# Side-chain swaps in a minibinder against a molybdopterin synthase subunit

The target was the molybdopterin synthase sulfur carrier subunit from Bacteroidota.

Target sequence: MKIQVLFFGSLTDSSLVAEQTMDLVPDTNELKQVLIQQYPGLKMAKFFIAVNQQMVQENTLLKNGDIVALMPPFSGG

Starting binder sequence: SPVYEAIVKTYKYLLDQLAAQLTPREARRFDREFDRIVRTAKSRKEVHRRLDRLFLRLQRKVRRKKAAQ

The predicted pose of the binder on its target:
């Protein structure tokens, strides 16, 4: 089972890739841990997560084929 | 493709969030450039790269306006 991870904006400086296919993990908290382990620069980055184009504020379950976007914070806010 | 659509829609969302902090005239300029990039880019890699650069330009503009206040 697989998910797609997309990196936007300055986050590509940390990931060095714009997109990545990876094995399904149970939820967004686990996803963050796996991605920080793969790309240590993400530990210092601030980012928001969207799952299938819906912003998530809390830990969210993931399923096969989900598209997960990591987005830098928008300024001014 | 679902990935291509996700890239375009995600940048539209991000740009709209930042553009809300601009005048309508300024926001329309970024919207027109967004549309032009989507229409003219020849690949998923190109659309991602060009929209990312547009996002960074918009982010810098909003930051400067906020700092000037």
């Amino acid at each position: 089972m697989k998910i797609q991870v997309l990196f936007f904006g300055s986050l590509t400086d940390s990931s060095l890739v714009a997109e990545q296919t990876m094995d399904l993990v149970p939820d967004t908290n686990e996803l963050k841990q796996v991605l920080i382990q793969q790309y240590p620069g993400l530990k210092m980055a601030k980012f928001f997560i969207a799952v299938n184009q819906q912003m998530v504020q809390e830990n969210t379950l993931l399923k096969n084929g989900d598209i997960v976007a990591l987005m830098p914070p928008f300024s001014g806010g | 493709s679902p990935v291509y659509e996700a890239i375009v829609k995600t940048y539209k969302y991000l740009l709209d969030q930042l553009a809300a902090q601009l005048t309508p005239r300024e926001a329309r300029r970024f919207d027109r450039e967004f549309d032009r990039i989507v229409r003219t880019a020849k690949s998923r890699k190109e659309v991602h790269r060009r929209l990312d650069r547009l996002f960074l330009r918009l982010q810098r503009k909003v930051r400067r306006k906020k700092a000037a206040q």

All structures and binding outcomes here were computed, and none was tested by experiment.

## Q21L and K66H

The first mutant, Q21L with K66H, ranked about level with the starting design, which remained the reference for comparison. Binder Gln21, in helix 1, had hydrogen-bonded to the backbone of target Ser75, a bond that a leucine side chain cannot make. In helix 3, His66 only grazed target Gly76, whereas Lys66 had held no lasting contact. The Gln21 bond therefore seemed dispensable.

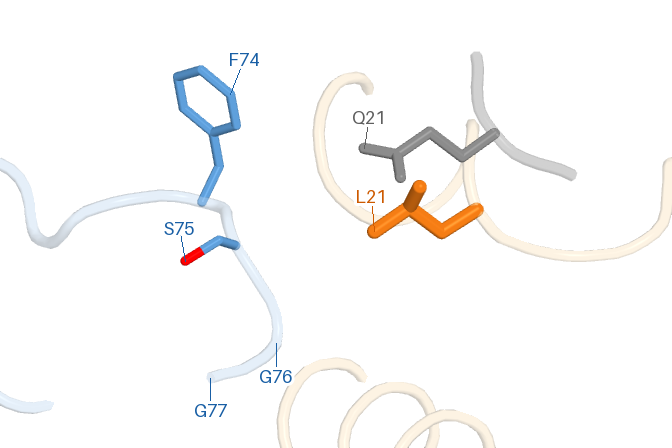
Q21L is shown near target Phe74 to Gly77, with the old side chain in gray, the new one in orange and the target residues in blue. Throughout, dashed lines are the polar contacts of just the one model drawn; only those that persist from model to model count as bonds in the text.

## K9M and Q59I

Pairing K9M with Q59I left predicted binding essentially unchanged. Binder Met9 rested against target Gln53 as lysine had, plausibly because both offer a long, flexible chain. Ile59 gave up glutamine's faint contact with target Pro73, and binder Tyr11 lost its hydrogen bond to the backbone of target Gly9, with no evident net cost.

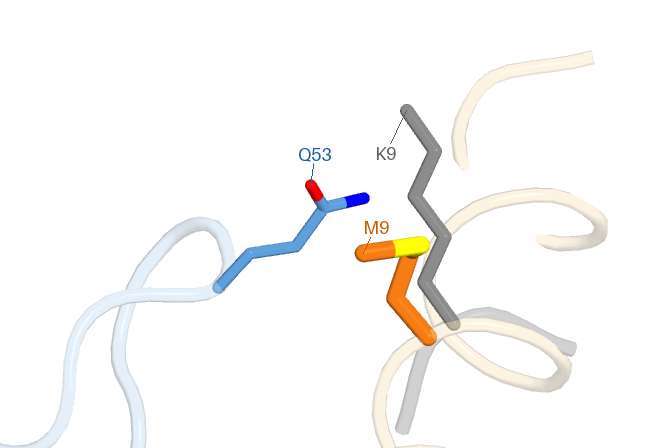
The K9M swap appears beside target Gln53.

## R63L

The calculation was indifferent to R63L. Binder Arg63 had no persistent partner on the target, and leucine merely brushed target Gly76, so little was given up or gained.

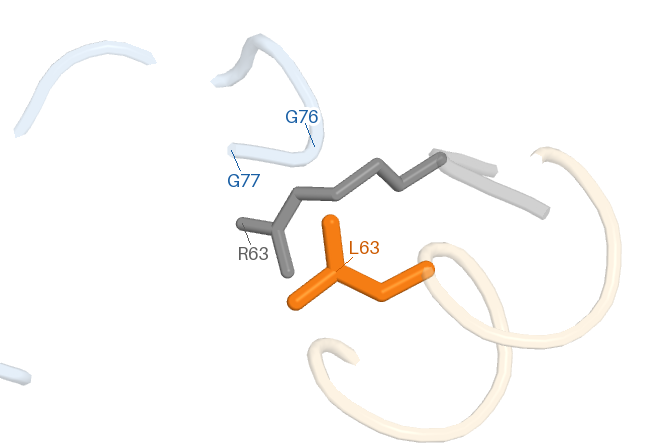
R63L is drawn with target Gly76 and Gly77.

## I7W

The I7W swap was predicted to weaken binding. Binder Ile7, in helix 1, had lightly touched Leu6, Phe8 and Glu19 on the target's strands. The mutant could not be placed reliably, so its contacts were unknown, but tryptophan's double ring was probably too bulky for the space. A light contact need not mean that there is room to grow.

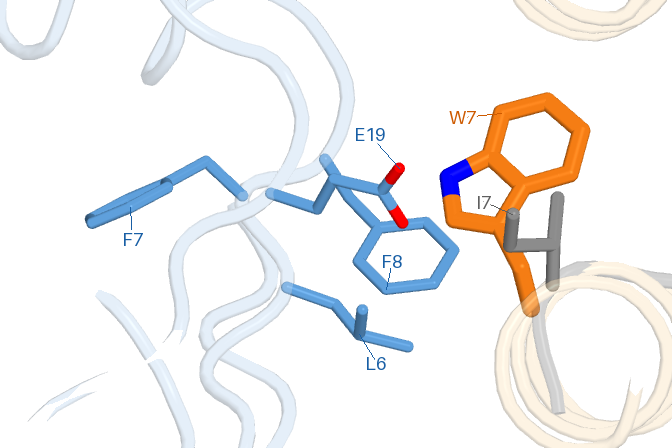
I7W is shown with target Leu6, Phe7, Phe8 and Glu19.

## L14Y

L14Y brought neither a predicted gain nor a loss. Binder Leu14 had skimmed target Phe8, Met71 and Phe74, while tyrosine settled against Met71 and Phe74 and hydrogen-bonded to the backbone of target Pro72. However, binder Tyr11 lost its bond to target Gly9, and binder Asp52 stopped packing against that glycine. These changes may have cancelled out.

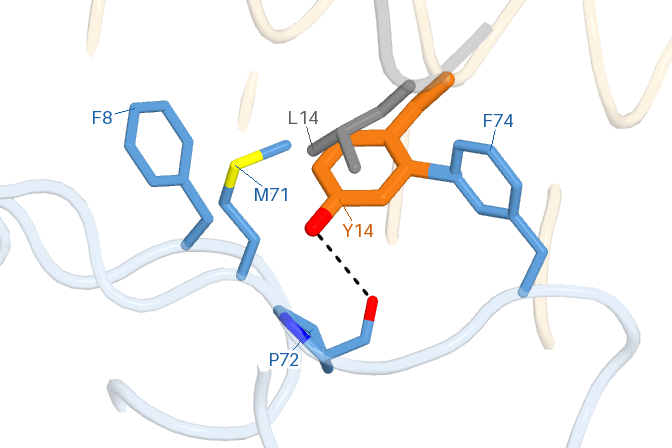
L14Y appears among target Phe8, Met71, Pro72 and Phe74.

## L14K and Q59M

The mutant carrying L14K and Q59M ranked lower than the reference and gave no dependable model of the complex. Binder position 14 faced nonpolar target side chains, which could explain why leucine and tyrosine were accepted there while a charged lysine might not be. Position 59, near target Pro73, had already tolerated isoleucine. Lysine was thus the likelier cause, although neither swap was tested alone.

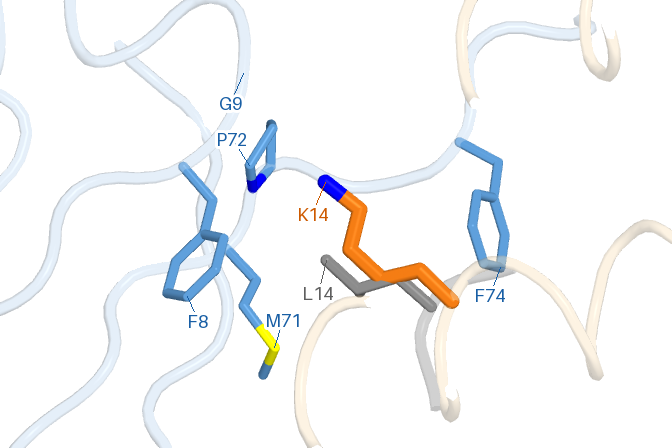
L14K is drawn with target Phe8, Gly9, Met71, Pro72 and Phe74.

## R63Q and K66W

Together, R63Q and K66W made no appreciable difference to the ranking. Neither original binder residue had engaged the target consistently. Gln63 now lay against target Gly76, but glycine offers little surface to bury, and Trp66 found no regular partner.

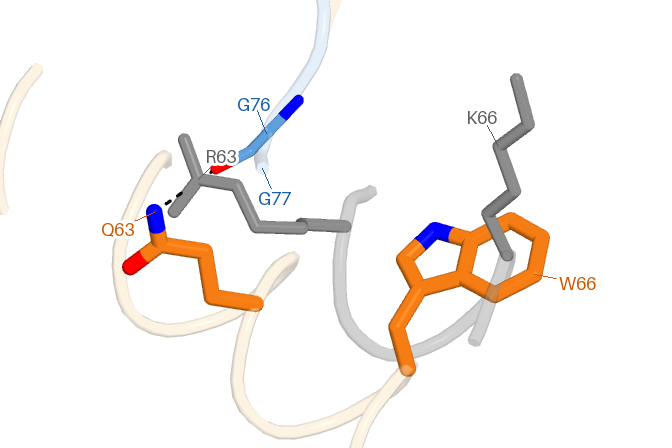
R63Q and K66W are shown with target Gly76 and Gly77.

## E5W and R44L

The calculation disfavored E5W combined with R44L. Binder Arg44, in helix 3, had leaned on target Glu19 and formed a salt bridge with it, whereas binder Glu5 had no stable target contact. The mutant's placement was uncertain. Losing the charge pair was a reasonable explanation, though a contribution from Trp5 could not be excluded.

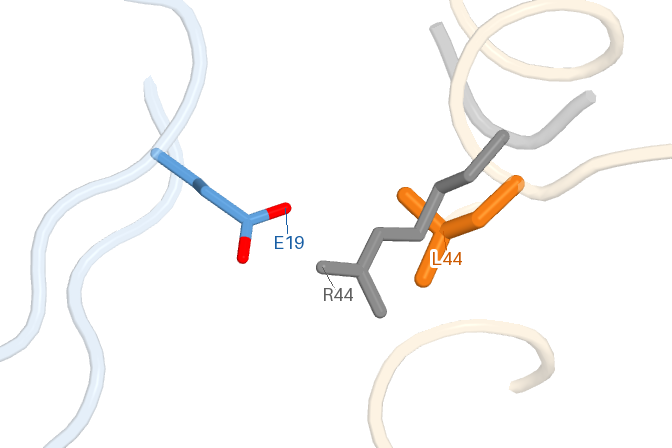
R44L appears beside target Glu19.

## I7G and K9Q

With I7G and K9Q, the design was expected to be a weaker binder, and no trustworthy bound arrangement emerged. Glycine removed the binder side chain near target Leu6 and Phe8, and it also tends to destabilize helices. Alongside I7W, this suggested that position 7 needed a medium-sized side chain. The accompanying swap may also have mattered, since Lys9 had rested on target Gln53.

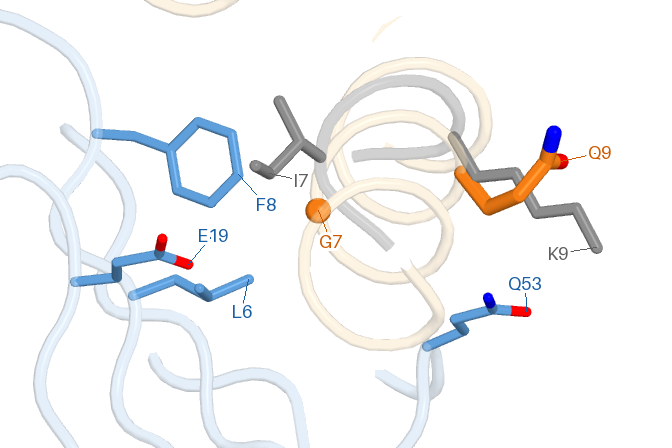
I7G and K9Q are drawn with target Leu6, Phe8, Glu19 and Gln53.

## Q21E and K66R

Q21E plus K66R ranked on a par with the reference. Binder Glu21 lacked glutamine's hydrogen bond to the backbone of target Ser75, and Arg66 came only into glancing contact with target Ser75 and Gly76. Once again, the bond from position 21 appeared to count for little.

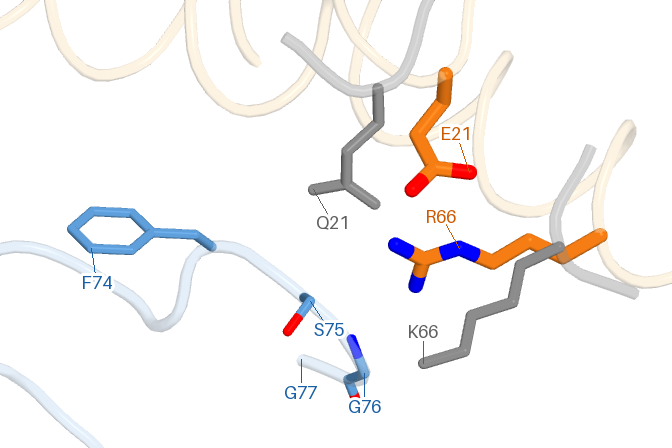
K66R and Q21E are shown near target Phe74 to Gly77.

## K66Q

On its own, K66Q was neutral in the calculation. Glutamine just reached target Ser75 and Gly76, which lysine had not steadily contacted. This position near the binder's C-terminus seemed to accept very different side chains.

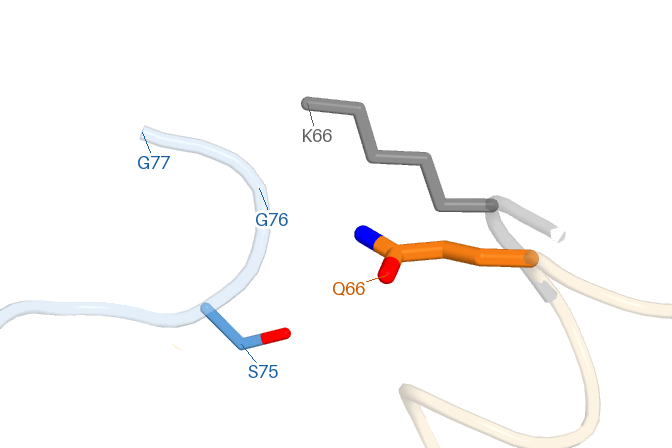
K66Q appears with target Ser75, Gly76 and Gly77.

## T10L and H48V

Combining T10L and H48V produced a predicted loss, with no well-defined binding position. Binder Thr10 had nestled against target Phe8 and Met71, while binder His48 had hydrogen-bonded to the backbone of target Phe7 and contacted target Ala18. Leucine may have crowded the first site, and valine's side chain could not supply the bond at the second. The two effects could not be separated.

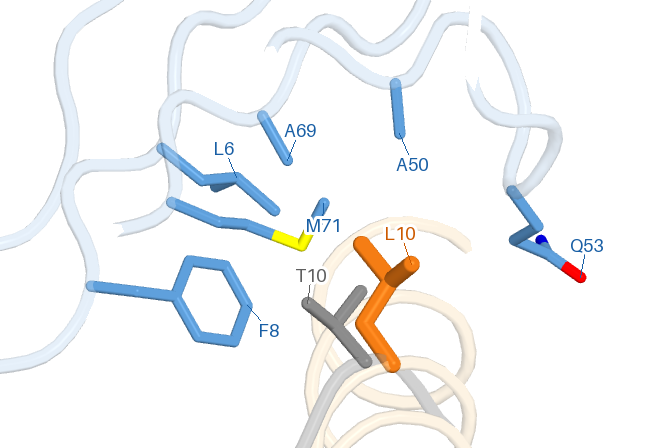
T10L is drawn among target Leu6, Phe8, Ala50, Gln53, Ala69 and Met71.

## V3K and K66L

The V3K and K66L mutant ranked lower, and its bound structure remained unsettled. Binder Val3 had sat loosely against target Gln4, Leu6, Glu19 and Ile67. Because position 66 had tolerated several replacements, suspicion fell on Lys3. A long, charged side chain may have fitted this partly nonpolar patch poorly, even with a glutamate nearby.

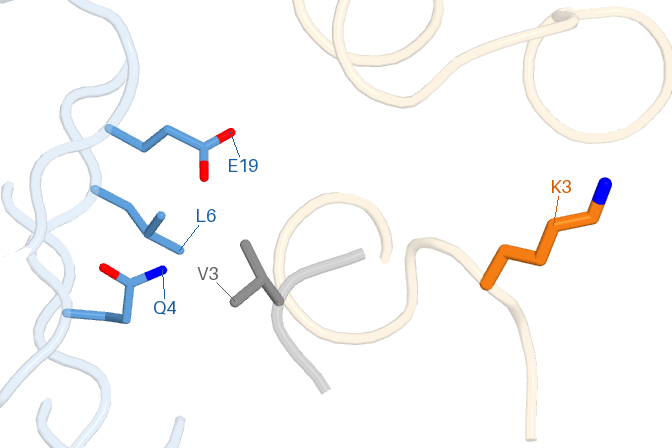
V3K is shown near target Gln4, Leu6 and Glu19, with the mutant overlaid on the reference's pose.

## T10K

T10K was predicted to weaken binding greatly. The mutant could not be positioned with any certainty, but binder Thr10 had lain directly against target Phe8 and Met71. Lysine would probably force both extra length and a charge into that nonpolar spot. Taken with the mutant containing T10L, this pointed to a preference for a compact residue.

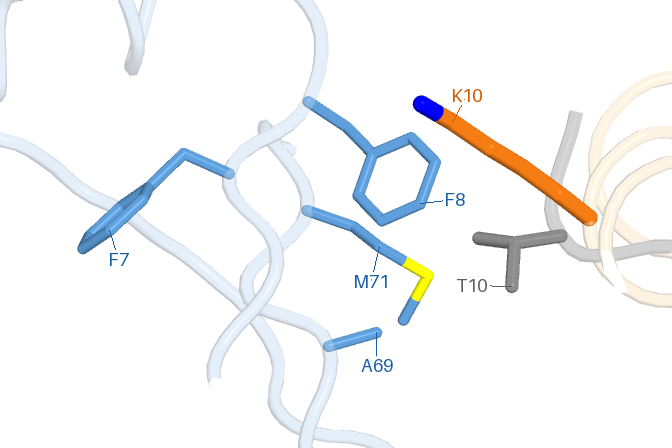
T10K is shown near target Phe7, Phe8, Ala69 and Met71, with the mutant superimposed on the reference's pose.

## L18E

L18E was predicted to strengthen binding, and this mutant became the reference. Binder Leu18 had rested on target Phe74. Glutamate kept that contact, extended it to target Ser75, and hydrogen-bonded to both the backbone and the side chain of the serine. It probably suited this loop because its methylene groups could meet the aromatic ring while its carboxylate accepted hydrogen bonds.

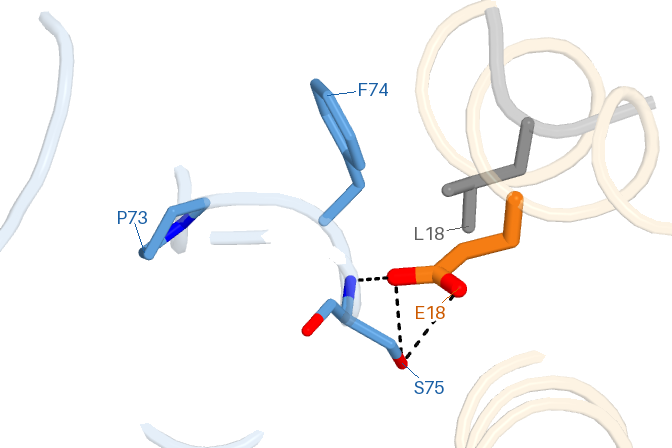
L18E appears beside target Pro73, Phe74 and Ser75.

## Q21F and D52N

Adding Q21F and D52N to the L18E design gave a large predicted gain, and both swaps passed into the reference. Binder Gln21 no longer had a regular target contact in the L18E design, whereas Phe21 lay against target Phe74, pairing aromatic rings. Binder Asn52 retained aspartate's hydrogen bond to the backbone of target Gly9, packed against that residue and added a bond to target Thr12. Binder Leu56 also gained contact with target Gly9 and Ser10.

A neutral amide can both donate and accept hydrogen bonds and is easier to bury than a carboxylate, which may have let helix 3 sit closer. Neither swap was tested alone, so the credit belonged to the pair.

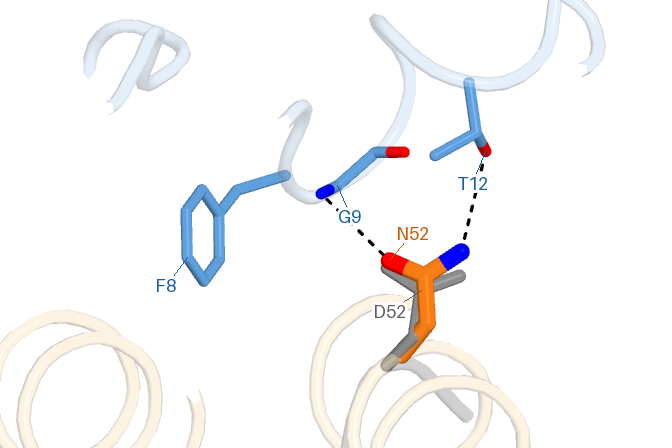
D52N is drawn with target Phe8, Gly9 and Thr12.

## K9G and Y11L

K9G with Y11L was favored by the calculation, and both swaps were kept. Binder Gly9, like the lysine in the reference, only brushed target Gln53. Leu11 preserved the packing against target Phe8 but gave up tyrosine's hydrogen bond to the backbone of target Gly9. Elsewhere, binder Ala6 settled onto target Gln53 and binder His48 onto target Phe8, while Asn52 lost its bond to target Thr12. Smaller side chains may have allowed a snugger fit, but the contacts did not fully explain the gain or assign it to either swap.

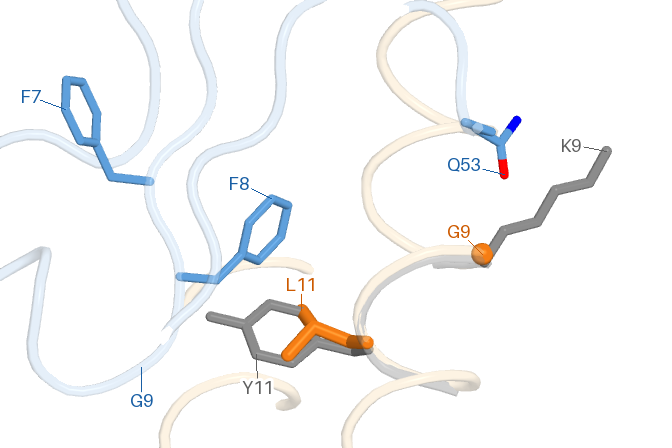
Y11L and K9G are shown with target Phe7, Phe8, Gly9 and Gln53.

## L18E, Q21F, D52N, K9G and Y11L together

The best design overall carried these five swaps. It ranked far higher than the start, and its interface was predicted with confidence.

Final binder sequence: SPVYEAIVGTLKYLLDQEAAFLTPREARRFDREFDRIVRTAKSRKEVHRRLNRLFLRLQRKVRRKKAAQ

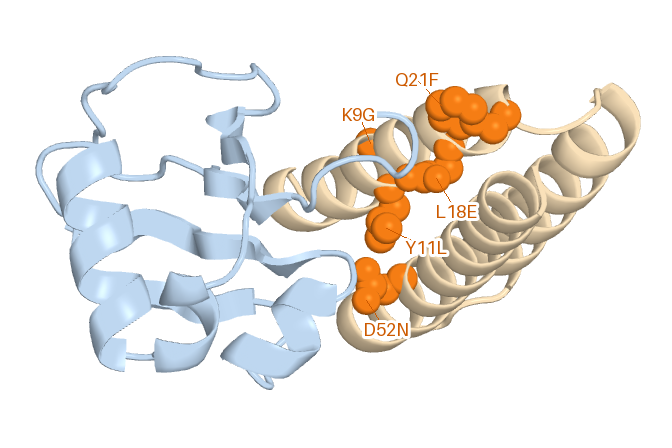
The whole final complex is shown with the target in pale blue, the binder in pale orange and the side chains that differ from the start as orange spheres.

## What the predictions favored

Against the target's strands, the predictions favored uncharged side chains of modest size on binder helix 1. In the final model, binder Val3 met target Gln4 and Ile67, Ile7 met target Leu6, and Thr10, Leu11 and Leu14 covered target Phe8, with Thr10 and Leu14 also reaching target Met71. Beside this patch, small residues at binder positions 6 and 9 faced target Gln53.

At the target's C-terminal loop, the preferred chemistry was mixed. Binder Tyr13 and Gln17 lay against target Phe74, and Glu18 supplied a hydrogen-bond acceptor for target Ser75. The aromatic binder residue Phe21 ended up against target Gly76 rather than Phe74.

On helix 3, the favored design kept a positive Arg44 opposite target Glu19, with His48 and Asn52 bonding to the backbones of target Phe7 and Gly9, respectively. The binder's nonpolar Phe55 and Leu56 packed around target Gly9. Binder Gln59, Arg63 and Lys66 hydrogen-bonded to the C-terminal loop in the final model, though all had tolerated replacement in the starting design.

The predictions argued most clearly against lysine at binder position 10 and tryptophan at position 7. Paired swaps also cautioned, less directly, against lysine at 3 or 14, glycine at 7, leucine at 10, and nonpolar replacements for Arg44 or His48. Overall, they favored a close, uncharged fit around target Phe8 and Met71, with polar groups placed where the target offered a partner.